# Redesigning a nanobody against a DUF1330 domain-containing protein

The target, a DUF1330 domain-containing protein from a Leptospiraceae bacterium: MFMLYILVKLRIHADRLSEFEEYEERALSILRKHGGNLLYRLRPAREARTNNAHGFLDAEQNTEMITEIHLLHFPDYDSFQRYGQCPEKERLQAERDLIIAHTDIQLCNALQRPPF

The starting binder, a 125-residue nanobody: QVQLVESGGGLVQAGGSLRLACIASGRTGSVKTMAWFRQAPGKEREFVAAINLKDGNTYYGESVKGRFTISRDNAKNTVYLQMNRLKPEDTAVYFCAARNLWFTSNTDPLAYFFWGQGTQVTVSS

Modelled complex:
């Protein structure tokens, strides 16, 4: 069985950040119940300018939105499927939709460390 | 929490048309995407079409683009697949799928959590 990594990019309404923190505590409890883990909770570095003239990966400067990047882990695909089907998670969906404006989820495989 | 039931499969001659329906029941209010996949014997499940239920945007597999149309009836919790100009290679079991989360990929079956039992489509030459 493959370990499953999930990259999540969230766009959160900045005026609902307190509500997001409370929501996230409950959401993480459900995630952990199904074997999921939040490995990293990240925000883009403010003004992470590396001479990127095109703004391809801009630091989030929209004061209406906060960007967060989460790396999740599940021990296997079946655990992730049970989490996705979970009624407790589904009951939070309406609240989530008011707090989080956009979500983008990517399923990822871990690569072996390359040799030197 | 979400049950999906497909209907409309059957036998049709090449060049013909068929319309599949997928009726969703249960906690359908949180569903974000509905899709059709198909599986021929001995092959992996192939993406056919998807519709985003918030904005109505549609997505198609290359092998069906221009021939198949996915649509929905908001009042009936139903998604349709109109299949035109059918070919023998369209023969498969067609599955309705749904998810209540947003994923980058519409085409990865691993991104869908709820599945119907499937309906057989057979296209004779």
């Amino acid at each position: 069985m493959f370990m499953l990594y999930i990259l999540v990019k969230l766009r959160i309404h900045a005026d609902r950040l307190s509500e997001f923190e409370e929501y996230e505590e409950r959401a993480l409890s459900i995630l952990r119940k199904h074997g999921g883990n939040l490995l990293y909770r990240l925000r883009p570095a403010r003004e992470a300018r590396t001479n990127n003239a095109h703004g391809f990966l801009d630091a989030e400067q929209n004061t209406e939105m906060i960007t967060e990047i989460h790396l999740l882990h599940f021990p296997d695909y079946d655990s992730f499927q049970r989490y996705g089907q979970c009624p407790e998670k589904e009951r939070l969906q309406a609240e989530r939709d008011l707090i989080i404006a956009h979500t983008d989820i990517q399923l990822c495989n871990a690569l072996q460390r390359p040799p030197f | 929490q979400v049950q999906l039931v497909e209907s409309g499969g059957g036998l049709v001659q090449a060049g013909g048309s068929l319309r599949l329906a997928c009726i969703a029941s249960g906690r359908t209010g949180s569903v974000k995407t509905m899709a059709w996949f198909r599986q021929a014997p001995g092959k992996e499940r192939e993406f056919v079409a998807a519709i985003n239920l918030k904005d109505g945007n549609t997505y198609y597999g290359e092998s069906v683009k221009g021939r198949f149309t996915i649509s929905r009836d908001n009042a009936k919790n139903t998604v349709y697949l109109q299949m035109n100009r059918l070919k023998p290679e369209d023969t498969a079991v067609y599955f309705c799928a749904a998810r209540n989360l947003w994923f980058t990929s519409n085409t990865d079956p691993l991104a869908y959590f709820f599945w119907g039992q499937g309906t057989q489509v057979t296209v004779s030459s």

The site combined a helical region of the target, including Y77, F80, Q81, G84, Q85, K89 and E90, with a strand running from T103 to L107. The binder's CDR3 loop paired with that strand and reached across to the helices, while CDR1 lay near target E90. Numbering is sequential along each chain, rather than by an antibody scheme.

All structures and binding outcomes here were computed, not measured. Each round made several substitutions in the template, the best binder up to that point, and was compared with it.

Round 1. In the R27L, N100D, L101R variant, binding was predicted to be far weaker than in the template, which was kept. Binder R27 had packed on target E90, N100 had hydrogen-bonded to target K89, and L101 had rested on target I105. The variant could not be placed reliably, so its contacts were unknown. Putting a charge against the greasy I105 side chain was one plausible cost.

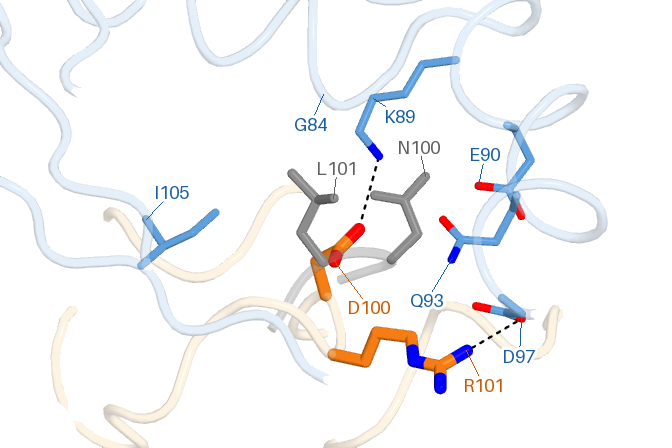
Binder L101R and N100D near target K89, E90 and I105, with old side chains gray, new ones orange and target residues blue. These views use one predicted model apiece and draw its polar contacts as dashes; the text goes by what most predictions agree on, which may be fewer bonds.

Round 2. Taken together, W102T and F113T appeared to disfavor predicted binding strongly, and were discarded. Binder W102 had packed on target T103 and paired its backbone with I105, while F113 had covered target F80, Q81 and G84. No dependable pose emerged. Threonine was probably too small to replace the ring at 113, although the substitutions were not separated.

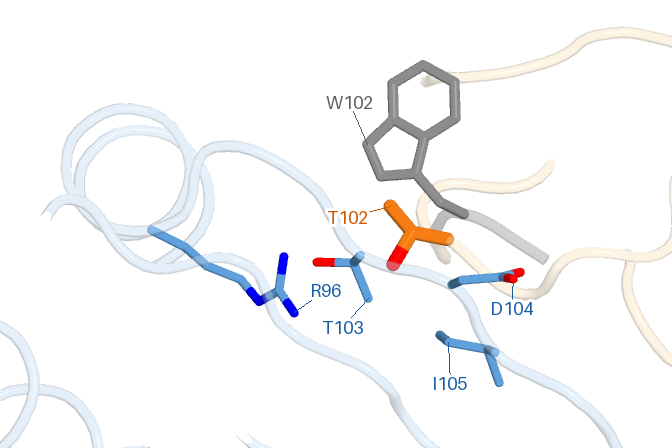
W102T with target T103, D104 and I105, the variant laid onto the earlier pose.

Round 3. The L101M, W102D, L110R variant showed a large predicted gain in affinity and became the template. Binder M101 still touched target I105, and D102 kept both of tryptophan's contacts, suggesting that the large ring was dispensable. R110 retained the contacts with target Y77 and Q81 and added packing on L107, plausibly through its long hydrocarbon stem. Binder T104 lost one hydrogen bond to target I105. These modest changes did not fully explain so large a gain.

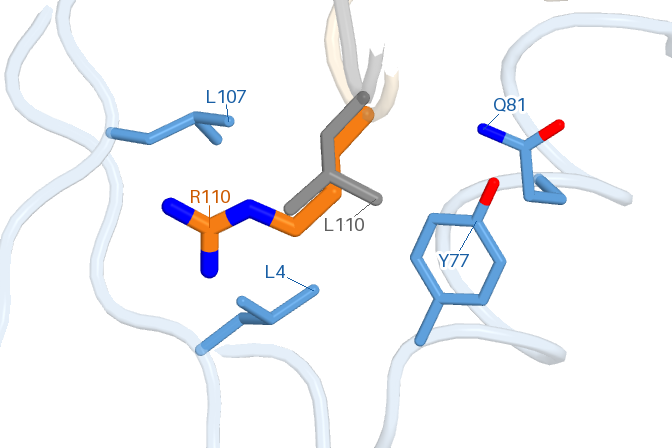
L110R with target L4, Y77, Q81 and L107.

Round 4. The modeled complex suggested that S30A with Y112L loosened binding greatly, so the template stood. Binder S30 had hydrogen-bonded to target E90, which alanine, lacking a hydroxyl, only grazed. L112 made a backbone hydrogen bond to target Q81, where tyrosine had made little contact. The missing serine bond was the visible cost, but removing the tyrosine ring may also have mattered.

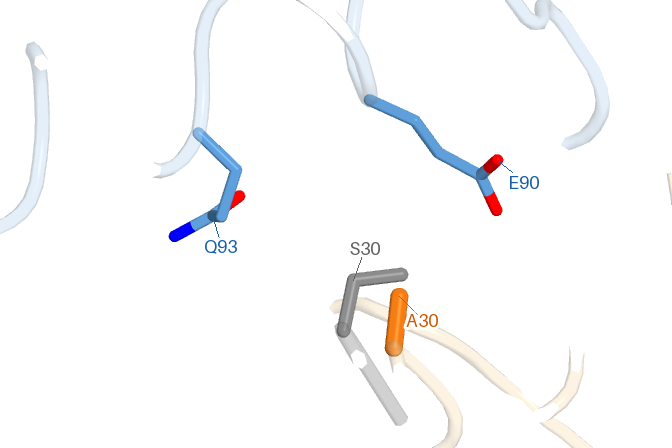
S30A with target E90 and Q93.

Round 5. In the T33A, A111V variant, predicted binding was about as strong as in the template, and neither substitution was kept. Binder position 33 made no steady target contact with either residue. V111 packed on target L107, which alanine had only brushed, and binder T104 gained target Q106. However, binder F103 lost its hold on L107, so packing may simply have been redistributed.

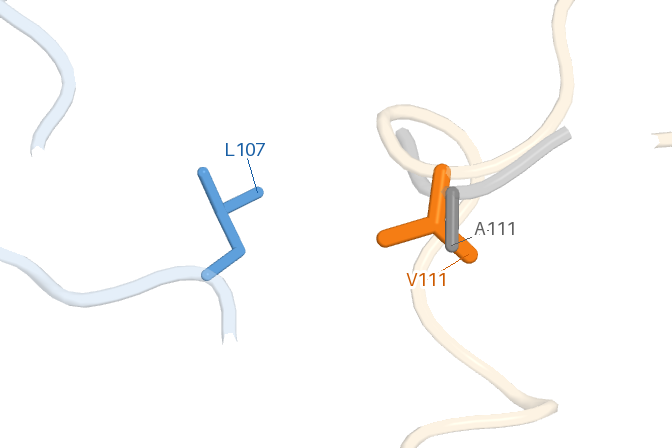
A111V with target L107.

Round 6. As a set, N100R, R110E and F114L appeared to disfavor predicted binding heavily, and were dropped. Binder N100 had hydrogen-bonded to target E90 and the G84 backbone, R110 had spanned target Y77 and L107, and F114 had packed on target Q85. With three contact points altered and no trustworthy pose, the loss could not be assigned to any one.

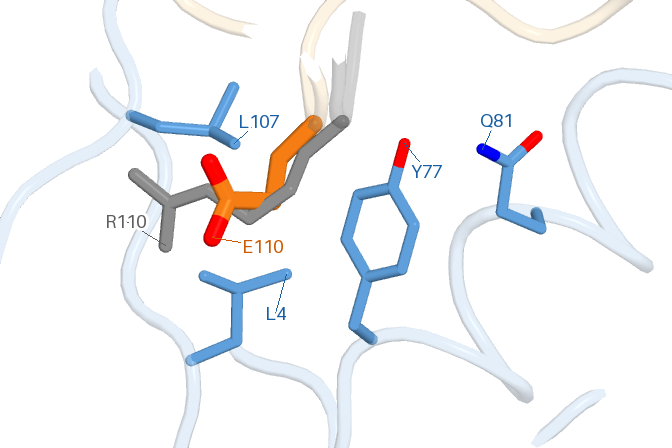
R110E with target L4, Y77, Q81 and L107.

Round 7. The V31L, K54R, T104I, A111V variant brought a predicted gain in affinity and replaced the template. Binder positions 31 and 54 stayed out of steady contact. I104 preserved the backbone pairing with target I105 and added packing on D104 and I105; isoleucine suits a strand and offers more nonpolar surface than threonine. Binder V111 again gained target L107 as F103 lost it, and M101 picked up target Y83. Given round 5, T104I was a plausible contributor, though it was not isolated.

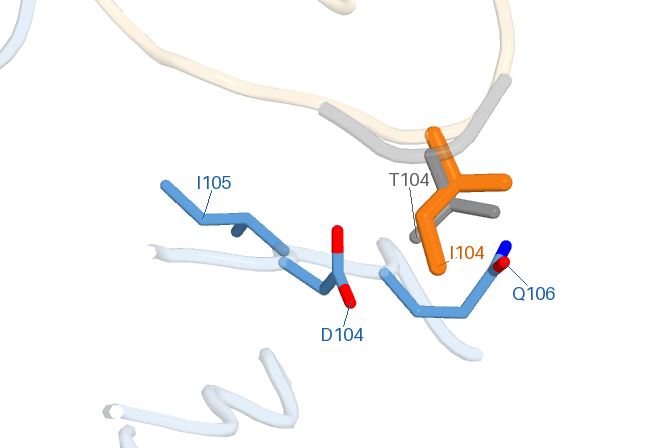
T104I with target D104, I105 and Q106.

Round 8. Modeling suggested that N100H with R110E loosened binding, and the template was retained. Binder H100 packed on and hydrogen-bonded to target E90, but gave up asparagine's bonds to K89 and the G84 backbone. E110 kept target Y77 and Q81 but lost L107. A compact amide at 100 and a longer side chain at 110 seemed to fit better.

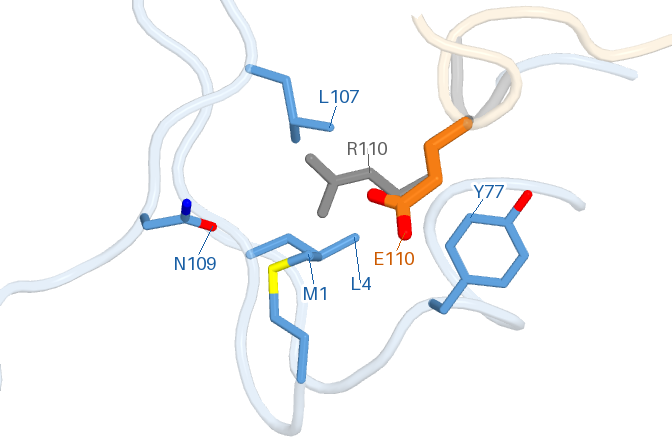
R110E with target L4, Y77 and L107.

Round 9. In the D108R, F113Y, F114D variant, predicted binding was much weaker, and the template stayed. Binder D108 had only skimmed target L107, whereas the two phenylalanines had covered the target helix from F80 to Q85. The new pose was too uncertain to read. An added hydroxyl at 113 or a charge at 114 could have disturbed that packing.

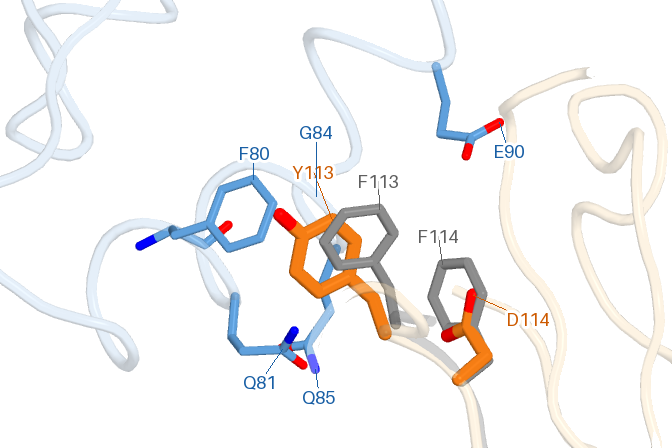
F113Y and F114D with target F80, Q81, G84 and Q85, the variant laid onto the earlier pose.

Round 10. Together, G29S, T33A, D55S and P109E appeared to disfavor predicted binding, and were set aside. None of these binder positions had touched the target steadily, and only E109 now brushed target Y77. Elsewhere, binder M101 lost target Y83, and the backbone hydrogen bond of R110 moved from target Q81 to Y77. Removing the rigid proline may have shifted the loop.

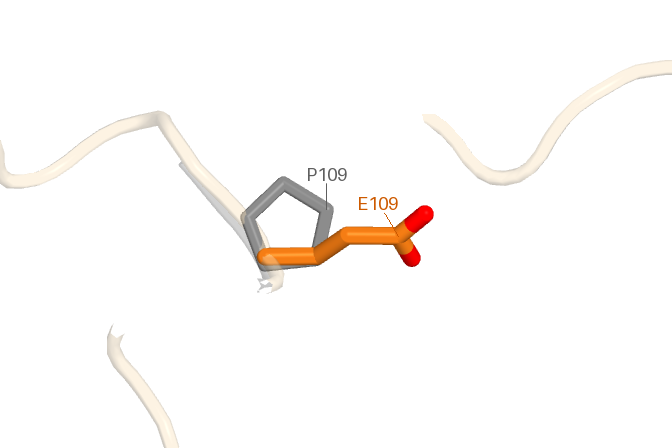
P109E, with no target residue close enough to be drawn.

Round 11. The P109R, F113L, F114I variant showed a large predicted loss in affinity and was not kept. Binder R109 just reached target Y77. L113 gained target Y77 but left G84, and I114 nearly lost target Q85. Binder R27 formed a salt bridge with target E90, and M101 and F103 found new packing, but S30 lost its bond to E90, M101 left target Y83, and I104 stopped packing on target I105. The binder seemed to have resettled into a poorer fit, perhaps for want of the flat aromatic rings.

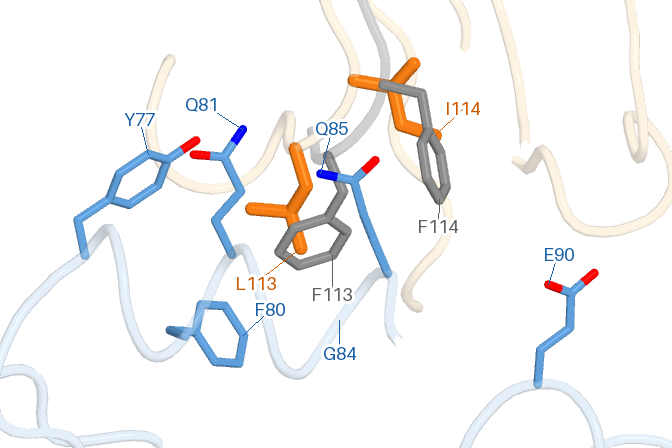
F113L and F114I with target Y77, F80, Q81, G84 and Q85.

Round 12. The models suggested that R27A, S30D, M101F and F114K loosened binding sharply, leaving the template in place. R27A removed a positive charge near target R91, but S30D put an acid where serine had bonded to the acidic target E90. Binder M101, against target Y83 and I105, became bulkier, and the ring on target Q85 was lost. Without a reliable pose, repulsion and crowding remained conjectures.

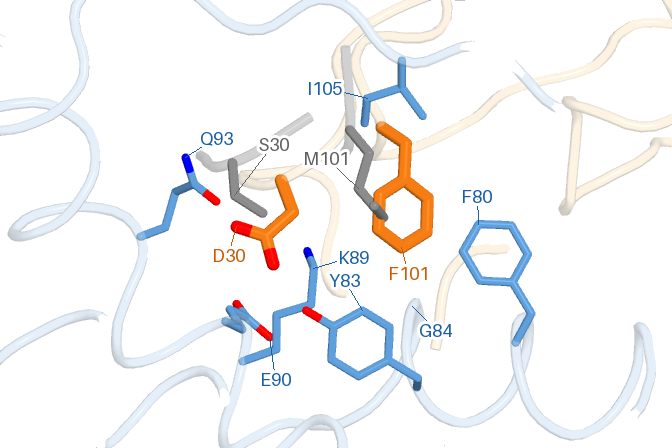
M101F and S30D with target Y83, E90, Q93 and I105.

Round 13. In the F103I, I104S variant, predicted binding was weaker than in the template, which was kept. Binder I103 held target I105 but no longer reached F80. S104 kept the backbone pairing and added a hydrogen bond to the target I105 backbone, yet lost isoleucine's packing. Binder K32 gained a salt bridge to target D97, and M101 reached target F80. Apparently these gains could not replace the lost nonpolar contact.

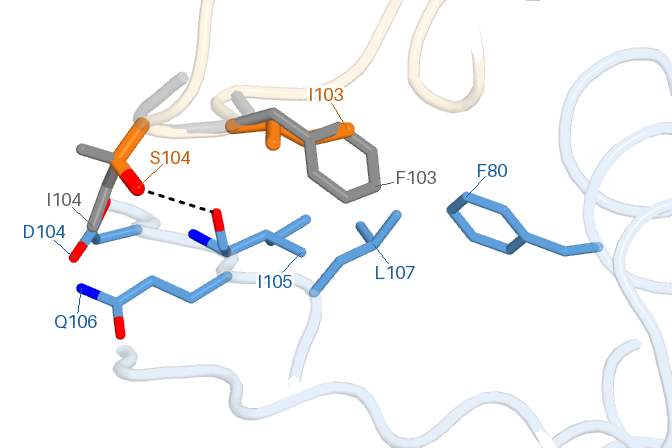
F103I and I104S with target F80, D104 and I105.

Round 14. In combination, R27H, N100V and R110G appeared to disfavor predicted binding severely, and were discarded. Binder R27 had sat near target R91. Valine at 100 lacked the amide that had bonded to target G84 and K89, and glycine at 110 had no side chain for target Y77 and L107. Either loss might explain why no convincing pose was found.

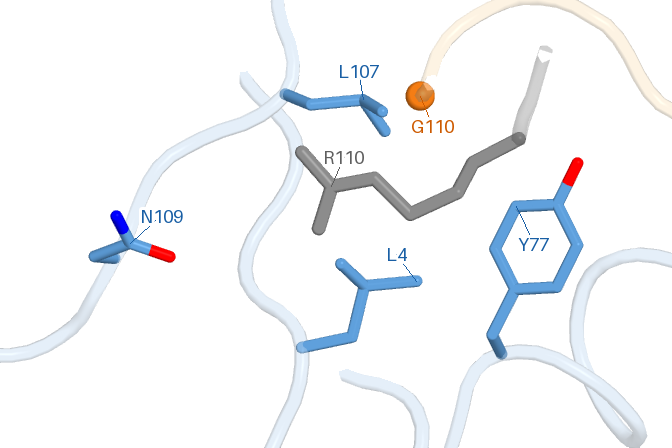
R110G with target L4, Y77 and L107.

Round 15. The R27Q, D102L, F113Q variant gave a large predicted loss in affinity, so the template remained. Its placement was unreliable. Binder position 102, beside target T103, had accepted both tryptophan and aspartate, making the loss of the F113 ring from target F80, Q81 and G84 the likelier cause. Removing the like charge near target R91 again brought no rescue.

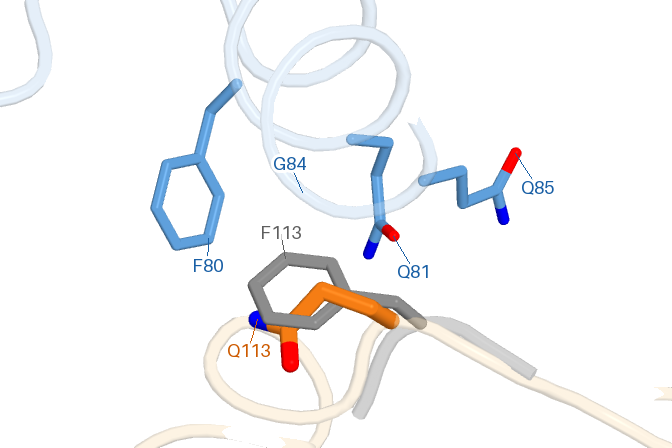
F113Q with target F80, Q81, G84 and Q85.

Round 16. The modeled complex suggested that S105D with T107S tightened binding, and this variant became the template. Neither binder position touched the target steadily, before or after. Binder F103 gained packing on target Q106, while I104 lost packing on target I105. The contacts did not explain the gain, which may have reflected a change in loop shape.

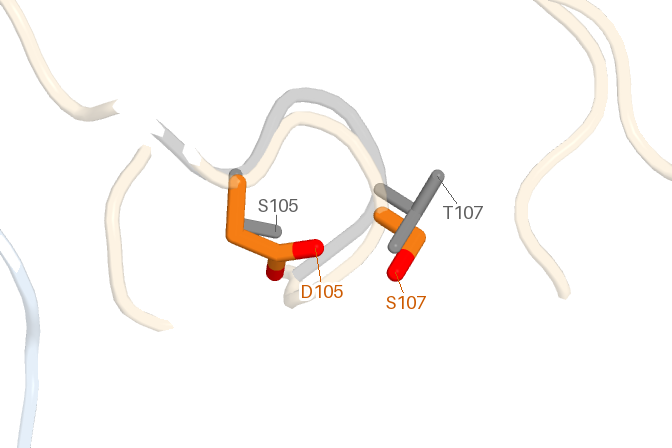
S105D and T107S, with no target residue close enough to be drawn.

The best design overall came from round 16. It carried V31L, K54R, L101M, W102D, T104I, S105D, T107S, L110R and A111V, had a confidently modeled interface, and was predicted to bind far better than the starting nanobody.

Its sequence: QVQLVESGGGLVQAGGSLRLACIASGRTGSLKTMAWFRQAPGKEREFVAAINLRDGNTYYGESVKGRFTISRDNAKNTVYLQMNRLKPEDTAVYFCAARNMDFIDNSDPRVYFFWGQGTQVTVSS

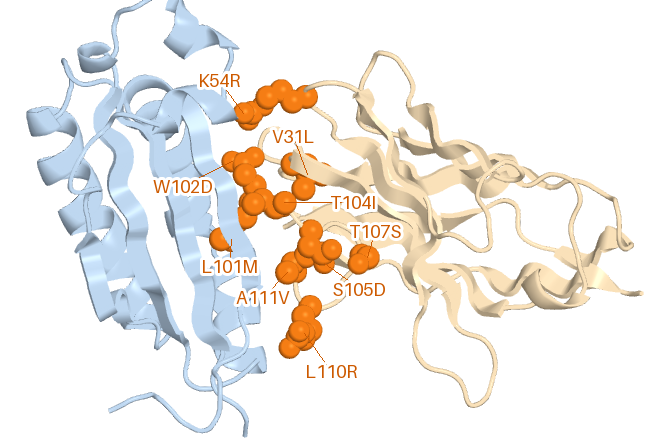
The final complex, with the target pale blue, the binder pale orange and side chains that differ from the start as orange spheres.

Because substitutions always came in groups, preferences at single positions remained inferences. Along the target strand, the predictions favored backbone pairing of binder 102 and 104 with target I105, surrounded by nonpolar packing: a flexible methionine at 101, phenylalanine at 103 and isoleucine at 104. Position 102 needed no large ring. At the target helices, they favored phenylalanines at binder 113 and 114 over F80 to Q85, a long arginine at 110 bridging Y77 and L107, and small hydrogen-bonding side chains, N100 and S30, facing the G84, K89 and E90 patch.

The predictions argued against replacing any of the three phenylalanines or N100, shortening R110, or putting alanine or an acid at 30. Every variant that replaced binder P109 or R27 also fared worse, even though R27 sat near a like charge. A new hydrogen bond or salt bridge did not make up for lost packing in these models.